# Recognition of a Nocardia DUF2867 protein by a minibinder

The target, a DUF2867 domain-containing protein from Nocardia: MPNASSAPLAAAAIAAPDYTDAYSVAVPPGATTDPAAWTRAIFGRTAFPELAASDTEHLTGQTMPMLEFVASVRVVDARVTLTTVVRYRNALGRLYFFVVRPFHRRLVPRMLTRAERRMRHAG

The starting 88-residue minibinder: DDDARALAIALRLYEKFVDVEDDGDDDDGLVDLIDFLEEVIPEASASKSSPAYAFLIFLLSEFLEEIKEDPRRFKRDNADFFREFRER

Co-folded model of the target and the binder:
Amino acid sequence: MPNASSAPLAAAAIAAPDYTDAYSVAVPPGATTDPAAWTRAIFGRTAFPELAASDTEHLTGQTMPMLEFVASVRVVDARVTLTTVVRYRNALGRLYFFVVRPFHRRLVPRMLTRAERRMRHAG
Amino acid sequence: DDDARALAIALRLYEKFVDVEDDGDDDDGLVDLIDFLEEVIPEASASKSSPAYAFLIFLLSEFLEEIKEDPRRFKRDNADFFREFRER
Repeated sequence: MPNASSAPLAAAAIAAPDYTDAYSVAVPPGATTDPAAWTRAIFGRTAFPELAASDTEHLTGQTMPMLEFVASVRVVDARVTLTTVVRYRNALGRLYFFVVRPFHRRLVPRMLTRAERRMRHAG
Repeated sequence: DDDARALAIALRLYEKFVDVEDDGDDDDGLVDLIDFLEEVIPEASASKSSPAYAFLIFLLSEFLEEIKEDPRRFKRDNADFFREFRER
């Protein structure tokens, strides 16, 4: 459920999205609340280019000819939320994301669980 | 056209995943999927000048890591995923 209060940098980057989702995990006790560190834990060193950052949100993403997307990692109230926001630039982009969407939905919860595990054991 | 090629790869990915769901005691579908991923990831990564592959390379790489970590769990989770998908 995307809005300016849940992912302000993402909302500013893509104001009229065609698709949005969000997944969350709890920040383990003693783990960092730095959103950029959580981006690295979730995506590894091959994360998309950084677009913006604040104290609570780290925004990455890519503009493709057929669609644009951003991934927002926000850390607030001991929760990490990954919000994905997509805007289609043409019909090909819509079809492309329709095909990849089920894979995206399957992967993101696993990536968050893996990141939470990594952060729990970092201390 | 890189966009059309990226879509074609995504459609081939879907096809390969469905073949793993065709249950049996052999791993032919899984081996075929692994071969596909190991062929496509380096080819797409070598085309660094095109952002069209960025999301796809990410997806393919994550699935390959999942399969290598625990292939039996992958097969089970994959079957459950497509069962839910087909029922819609």

The target offered a largely hydrophobic helical surface from L92 to M111, edged by R106, R110 and R114. Beside it lay F43, F48 and a stretch from Q62 to F69. The binder approached with helices 1, 3 and 4.

All structures and outcomes here came from computation, not measurement. Mutations always refer to the binder, and each variant was compared with the parent sequence, the best design up to that point.

## 1. F58R and F85H

Binder F58 rested against target F43, F48 and M111, while F85 had no lasting contact. The predicted effect was to weaken binding greatly. R58 hydrogen-bonded to target T46 but lost M111, and H85 reached target P102. A charge among nonpolar side chains was the likely cost.

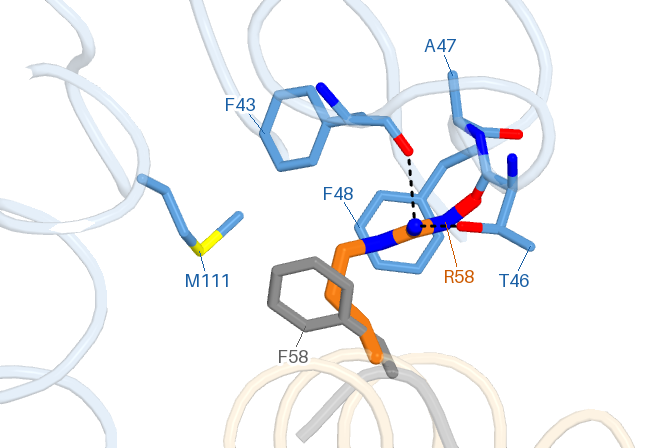
F58R beside target F43, T46, F48 and M111, with the old side chain gray, the new one orange and target residues blue. In every panel, a dashed line is a polar contact in that particular model; the discussion ignores those that don't recur across predictions.

## 2. L7M and D77L

Binder L7 touched target L92, L95 and Y96, and D77 formed a salt bridge with target R110. In the model, the mutations seemed to hurt binding. M7 added target V99, but L77 only grazed the arginines, so the lost charge pair may have outweighed that gain.

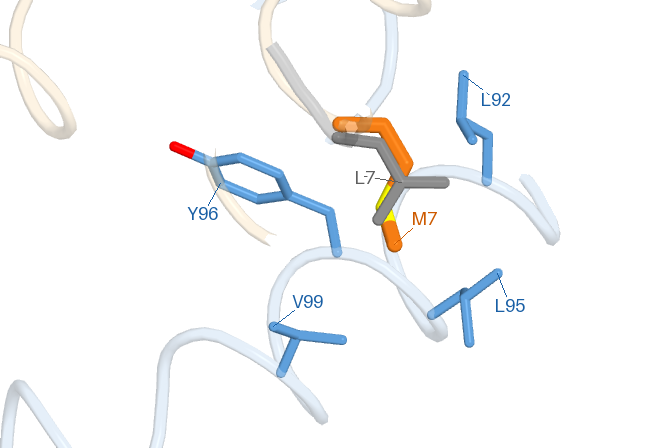
L7M beside target L92, L95, Y96 and V99.

## 3. A6K and E69V

Binder A6 brushed target M66 and Y96, and E69 had no regular partner. A large predicted impairment of binding followed. The variant could not be placed reliably, leaving the cause open, although lysine may have been too long for position 6.

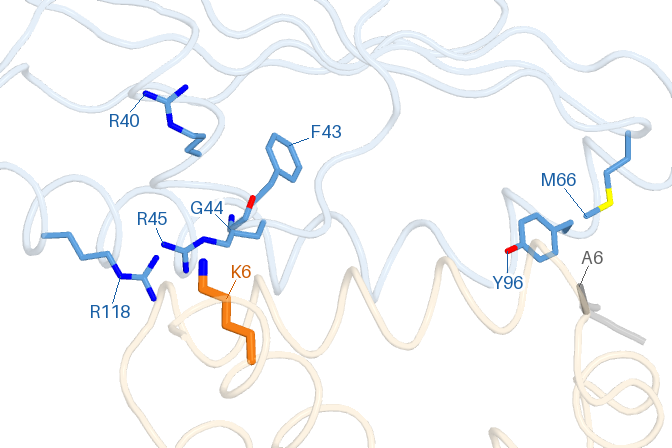
A6K near target M66 and Y96, with the variant overlaid on the parent's pose.

## 4. L7S and L59E

Binder L7 lay against target L92, L95 and Y96, and L59 against target V100, F103 and L107. The variant was predicted to associate far less readily than the parent, and no dependable complex emerged. Both mutations put polar groups on nonpolar surface, and burying glutamate was probably especially costly.

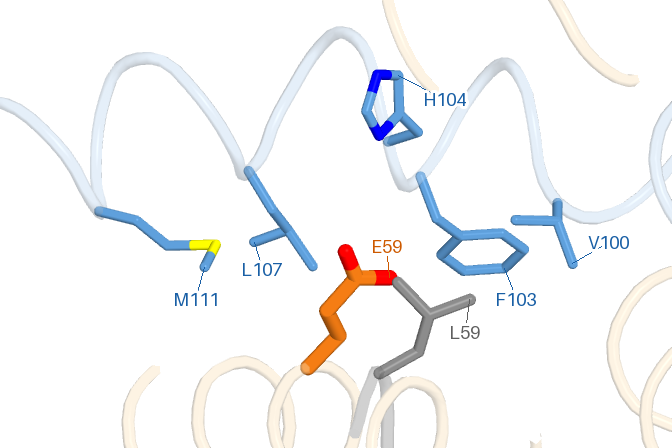
L59E beside target V100, F103, H104 and L107.

## 5. A6G and D77E

Binder A6 lay at the fringe of target M66 and Y96, and D77 paired with target R110. The computed effect was a sharp weakening of binding, with the pose left uncertain. Glutamate retained the charge, so suspicion fell on its extra length or on glycine loosening helix 1.

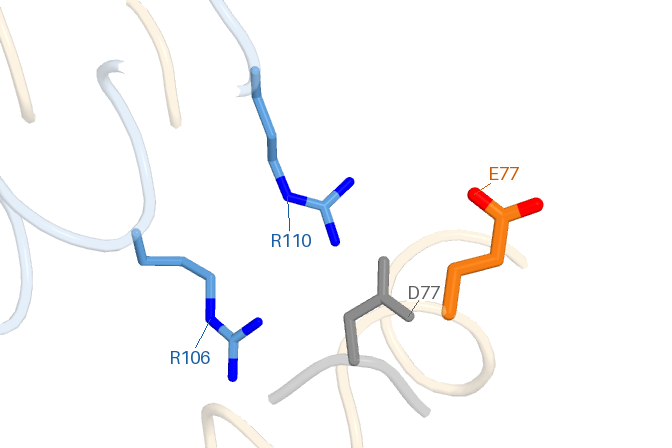
D77E beside target R106 and R110.

## 6. Y14K and P51A

Binder Y14 touched target F103, and P51 touched target Q62. These mutations appeared to help predicted binding, and the variant became the parent sequence. K14 kept the F103 contact, presumably through its aliphatic stem, and binder F81 and F82 joined it there. The A51 backbone hydrogen-bonded to Q62, plausibly because replacing proline freed an amide NH.

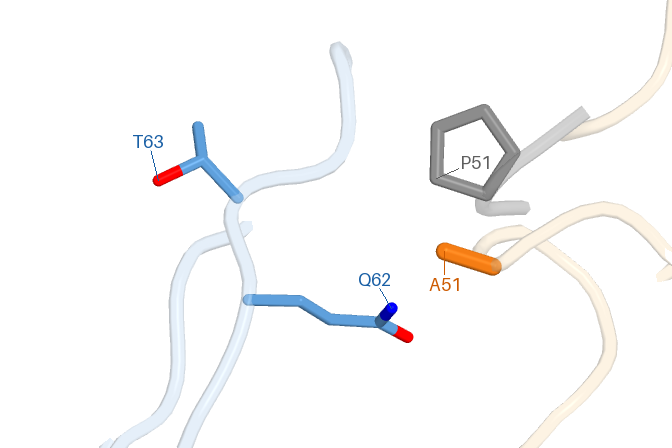
P51A beside target Q62 and T63.

## 7. A51L and E62Q

Binder A51 made that backbone bond, while E62 touched target L107 and formed a salt bridge with target R114. Predicted binding was severely impaired, and no trustworthy pose was found. Glutamine could not preserve the charge pair, and leucine may have crowded position 51.

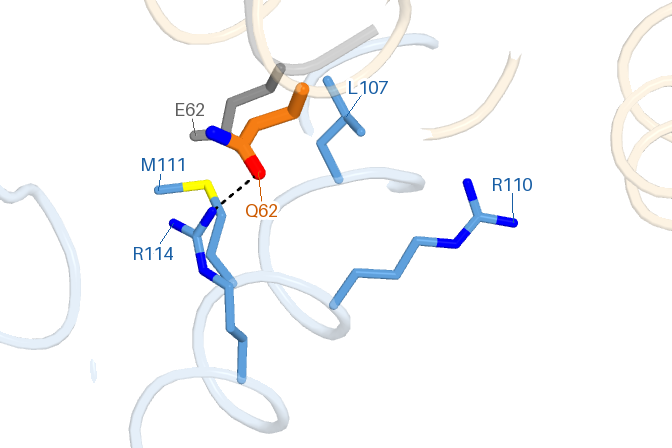
E62Q beside target L107, R110, M111 and R114.

## 8. A10W and E65Q

Binder A10 sat against target Y96 and V99, and E65 paired with target R114. The variant was expected to associate much less readily, and its placement was unresolved. Tryptophan may have overfilled a space suited to a methyl group, while glutamine removed a charge facing R114.

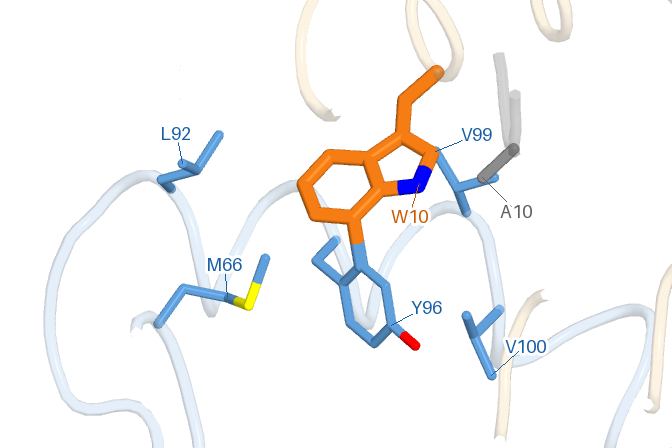
A10W beside target M66, Y96, V99 and V100.

## 9. S49N and F85L

Binder S49, in a loop, had no persistent contact, and F85 by now touched target P102. The predicted effect was to strengthen binding, so both mutations were carried forward. L85 reached target P102 and F103, and N49 skimmed target P65. Binder F55 traded target F48 for F97, the L56 backbone bonded to target Y96, and the A51 hydrogen bond disappeared. Helix 3 had apparently settled differently.

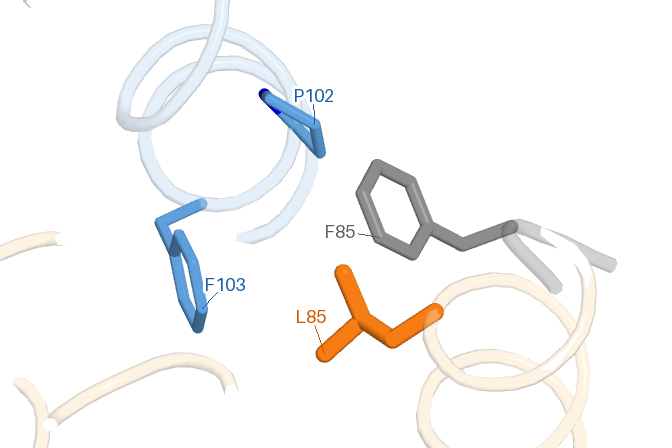
F85L beside target P102 and F103, with the old binder overlaid on the new pose.

## 10. F17E and F81W

Binder F17 touched target F103, and F81 spanned target P102, F103 and R106. In the model, the pair seemed to hurt binding badly. E17 brought a carboxylate against F103, and W81 retained only R106. Both probably spoiled the nonpolar cover around F103.

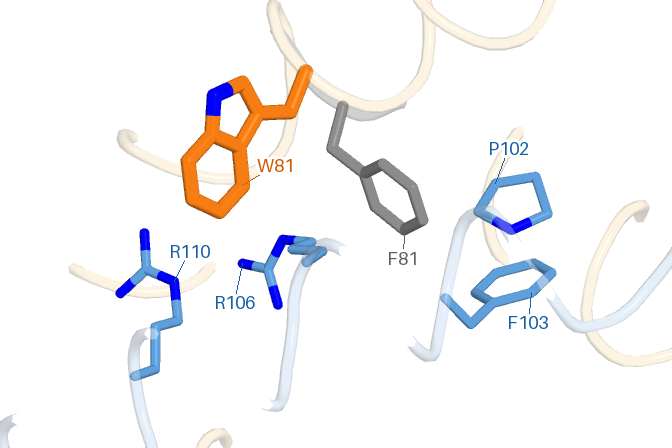
F81W beside target P102, F103, R106 and R110.

## 11. A51Y and F63M

Binder A51 rested on target Q62, and F63 on target F103 and L107. A major impairment of predicted binding followed. Y51 reached target P49 and made a backbone bond to Q62, but M63 lost L107. Binder L11 and K14 also lost contacts, suggesting that helix 1 had shifted.

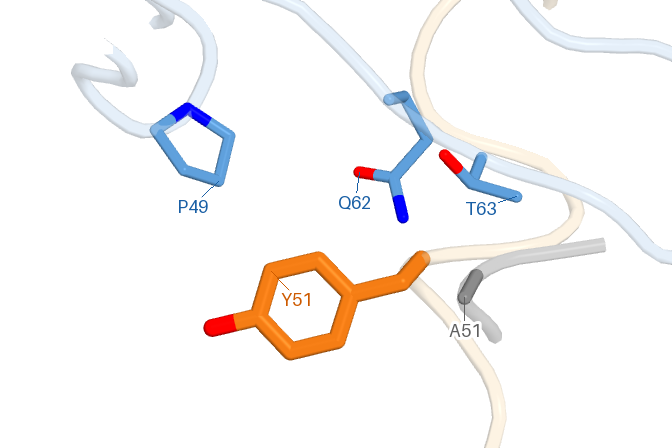
A51Y beside target P49, Q62 and T63.

## 12. K14Y and L85F

These mutations restored two starting residues where binder K14 touched target F103 and L85 touched target P102 and F103. The variant was predicted to associate far less readily. Y14 only grazed F103, whereas F85 kept both partners. At least one of K14 and L85 therefore seemed to matter, though the contacts explained little of so large a drop.

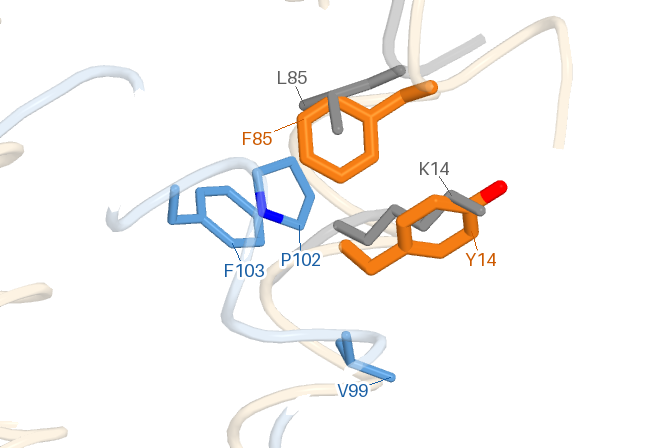
L85F and K14Y beside target V99, P102 and F103.

## 13. A52F and F58V

Binder A52 touched target P65, and F58 met target F43, F48 and M111. The modelled effect was to weaken binding substantially. F52 added target M64, but V58 gave up all its former partners for target T46. Valine was probably too short to fill the site.

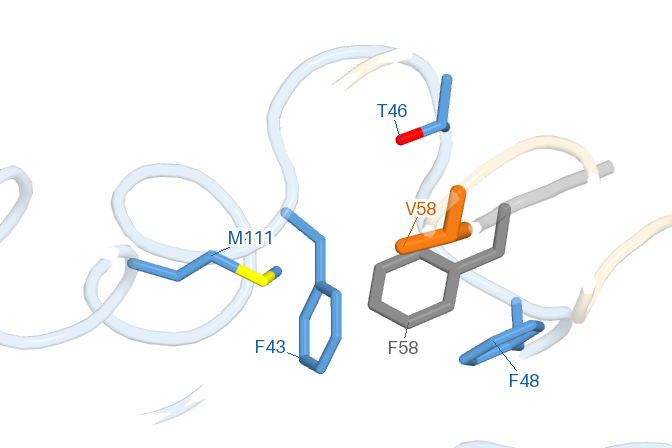
F58V beside target F43, T46, F48 and M111.

## 14. A52F and L59H

Binder A52 adjoined target P65, and L59 contacted target V100, F103, H104 and L107. The pair looked very harmful to predicted binding. H59 lost V100 and F103, and F52 made only glancing contacts. Polar histidine likely suited this surface poorly, although A52F, shared with the previous variant, could have contributed to both losses.

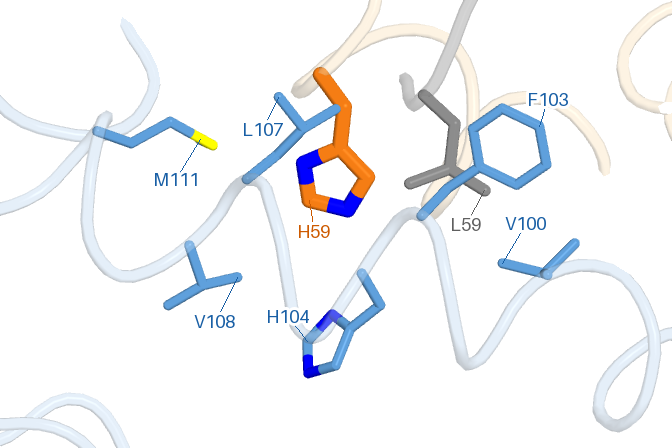
L59H beside target V100, F103, H104 and L107.

## 15. N49G and A54G

Binder N49 skimmed target P65, and A54 touched target Q62. What followed for predicted binding was impairment. G49 made no lasting contact, G54 made only faint ones, and binder F55 returned from target F97 to F48. Added flexibility may have undone the seating of helix 3.

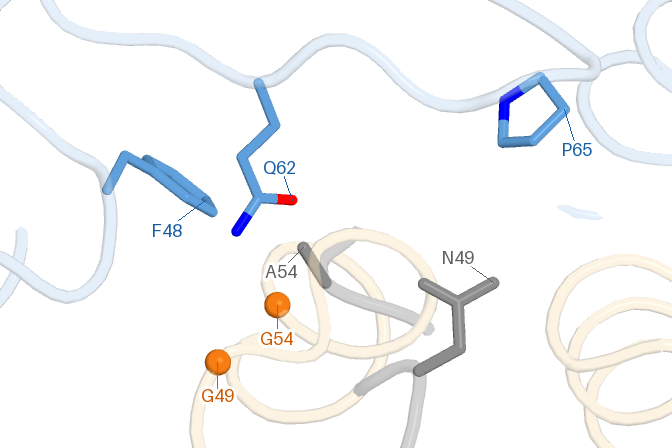
A54G and N49G beside target F48, Q62 and P65.

## 16. A51M and L85Y

Binder A51 touched target Q62, and L85 touched target P102 and F103. The variant was computed to associate much less readily. M51 kept Q62, but Y85 lost F103 and binder L59 lost target H104. Added bulk at either position may have displaced the binder.

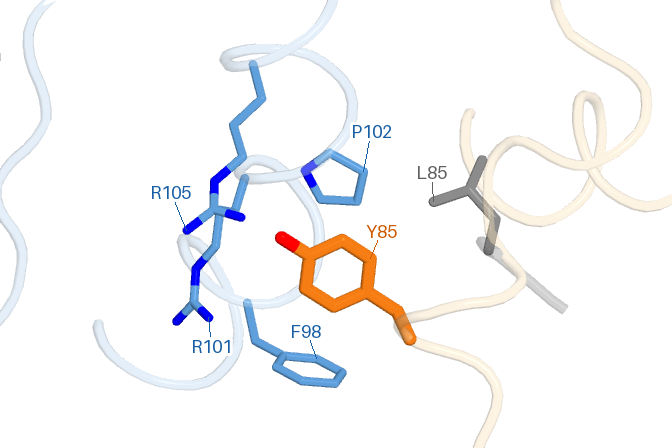
L85Y near target F98, R101, P102 and R105, with the old binder overlaid on the new pose.

## 17. L11F and F58L

Binder L11 touched target V99, and F58 lay against target F43, F48 and M111. The mutations left predicted binding about as it was, and the parent was retained. F11 added target L95, and L58 preserved the partners of F58. Position 58 seemed to need nonpolar reach more than an aromatic ring, though F11 could have masked a loss.

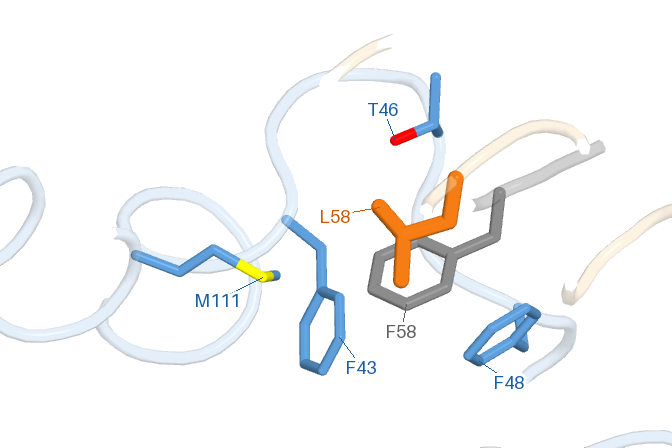
F58L beside target F43, T46, F48 and M111.

## 18. D3A and L59I

Binder D3 touched target M66, and L59 contacted target V100, F103, H104 and L107. In the model, the mutations seemed to help binding, and both were kept. A3 added target L92, while I59 retained all but H104. Removing a charge beside nonpolar residues may have helped, as may isoleucine's shape; their effects were not separated.

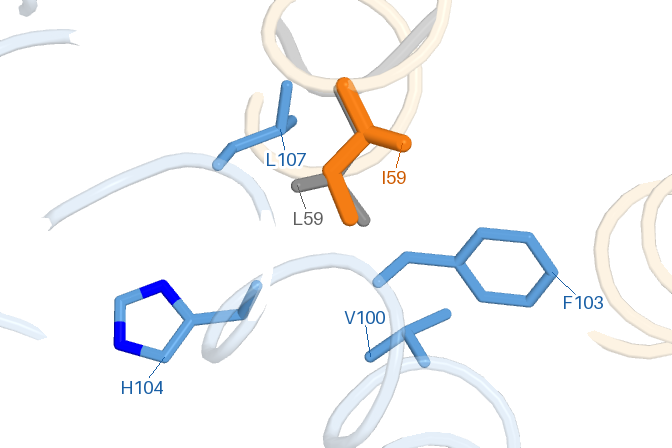
L59I beside target V100, F103, H104 and L107.

## What the target favored

The best design overall was variant 18, carrying D3A, Y14K, S49N, P51A, L59I and F85L. Its interface was modelled with confidence, and its predicted binding far exceeded that of the starting design.

Final sequence: DDAARALAIALRLKEKFVDVEDDGDDDDGLVDLIDFLEEVIPEASASKNSAAYAFLIFILSEFLEEIKEDPRRFKRDNADFFRELRER

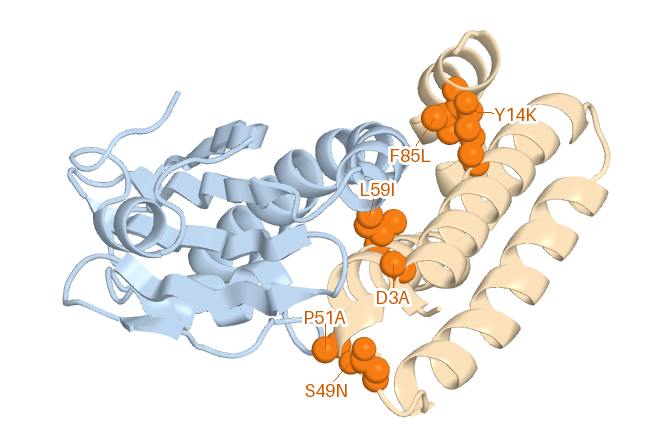
The final complex, with the target pale blue, the binder pale orange and side chains that differ from the start as orange spheres.

Because mutations came in pairs, each preference remained an inference. The predictions favored a nonpolar core on binder helix 3: F55 against target F97, V100 and H104, phenylalanine or leucine at 58 against target F43, F48 and M111, and isoleucine or leucine at 59 against target V100, F103 and L107. Target F103 was best surrounded by binder L13, K14, F17, F63, F81 and L85.

At the rim, the predictions favored acidic binder residues, with E62 and E65 facing target R114, E66 facing R110, and aspartate kept at 77. Alanine suited the close approaches at binder positions 3, 6, 10, 51, 52 and 54. The changes to avoid were polar groups at 58 or 59, a short side chain at 58, bulk at 10, 51 or 52, glycine in the contacting helices, and loss of the acids facing the target's arginines.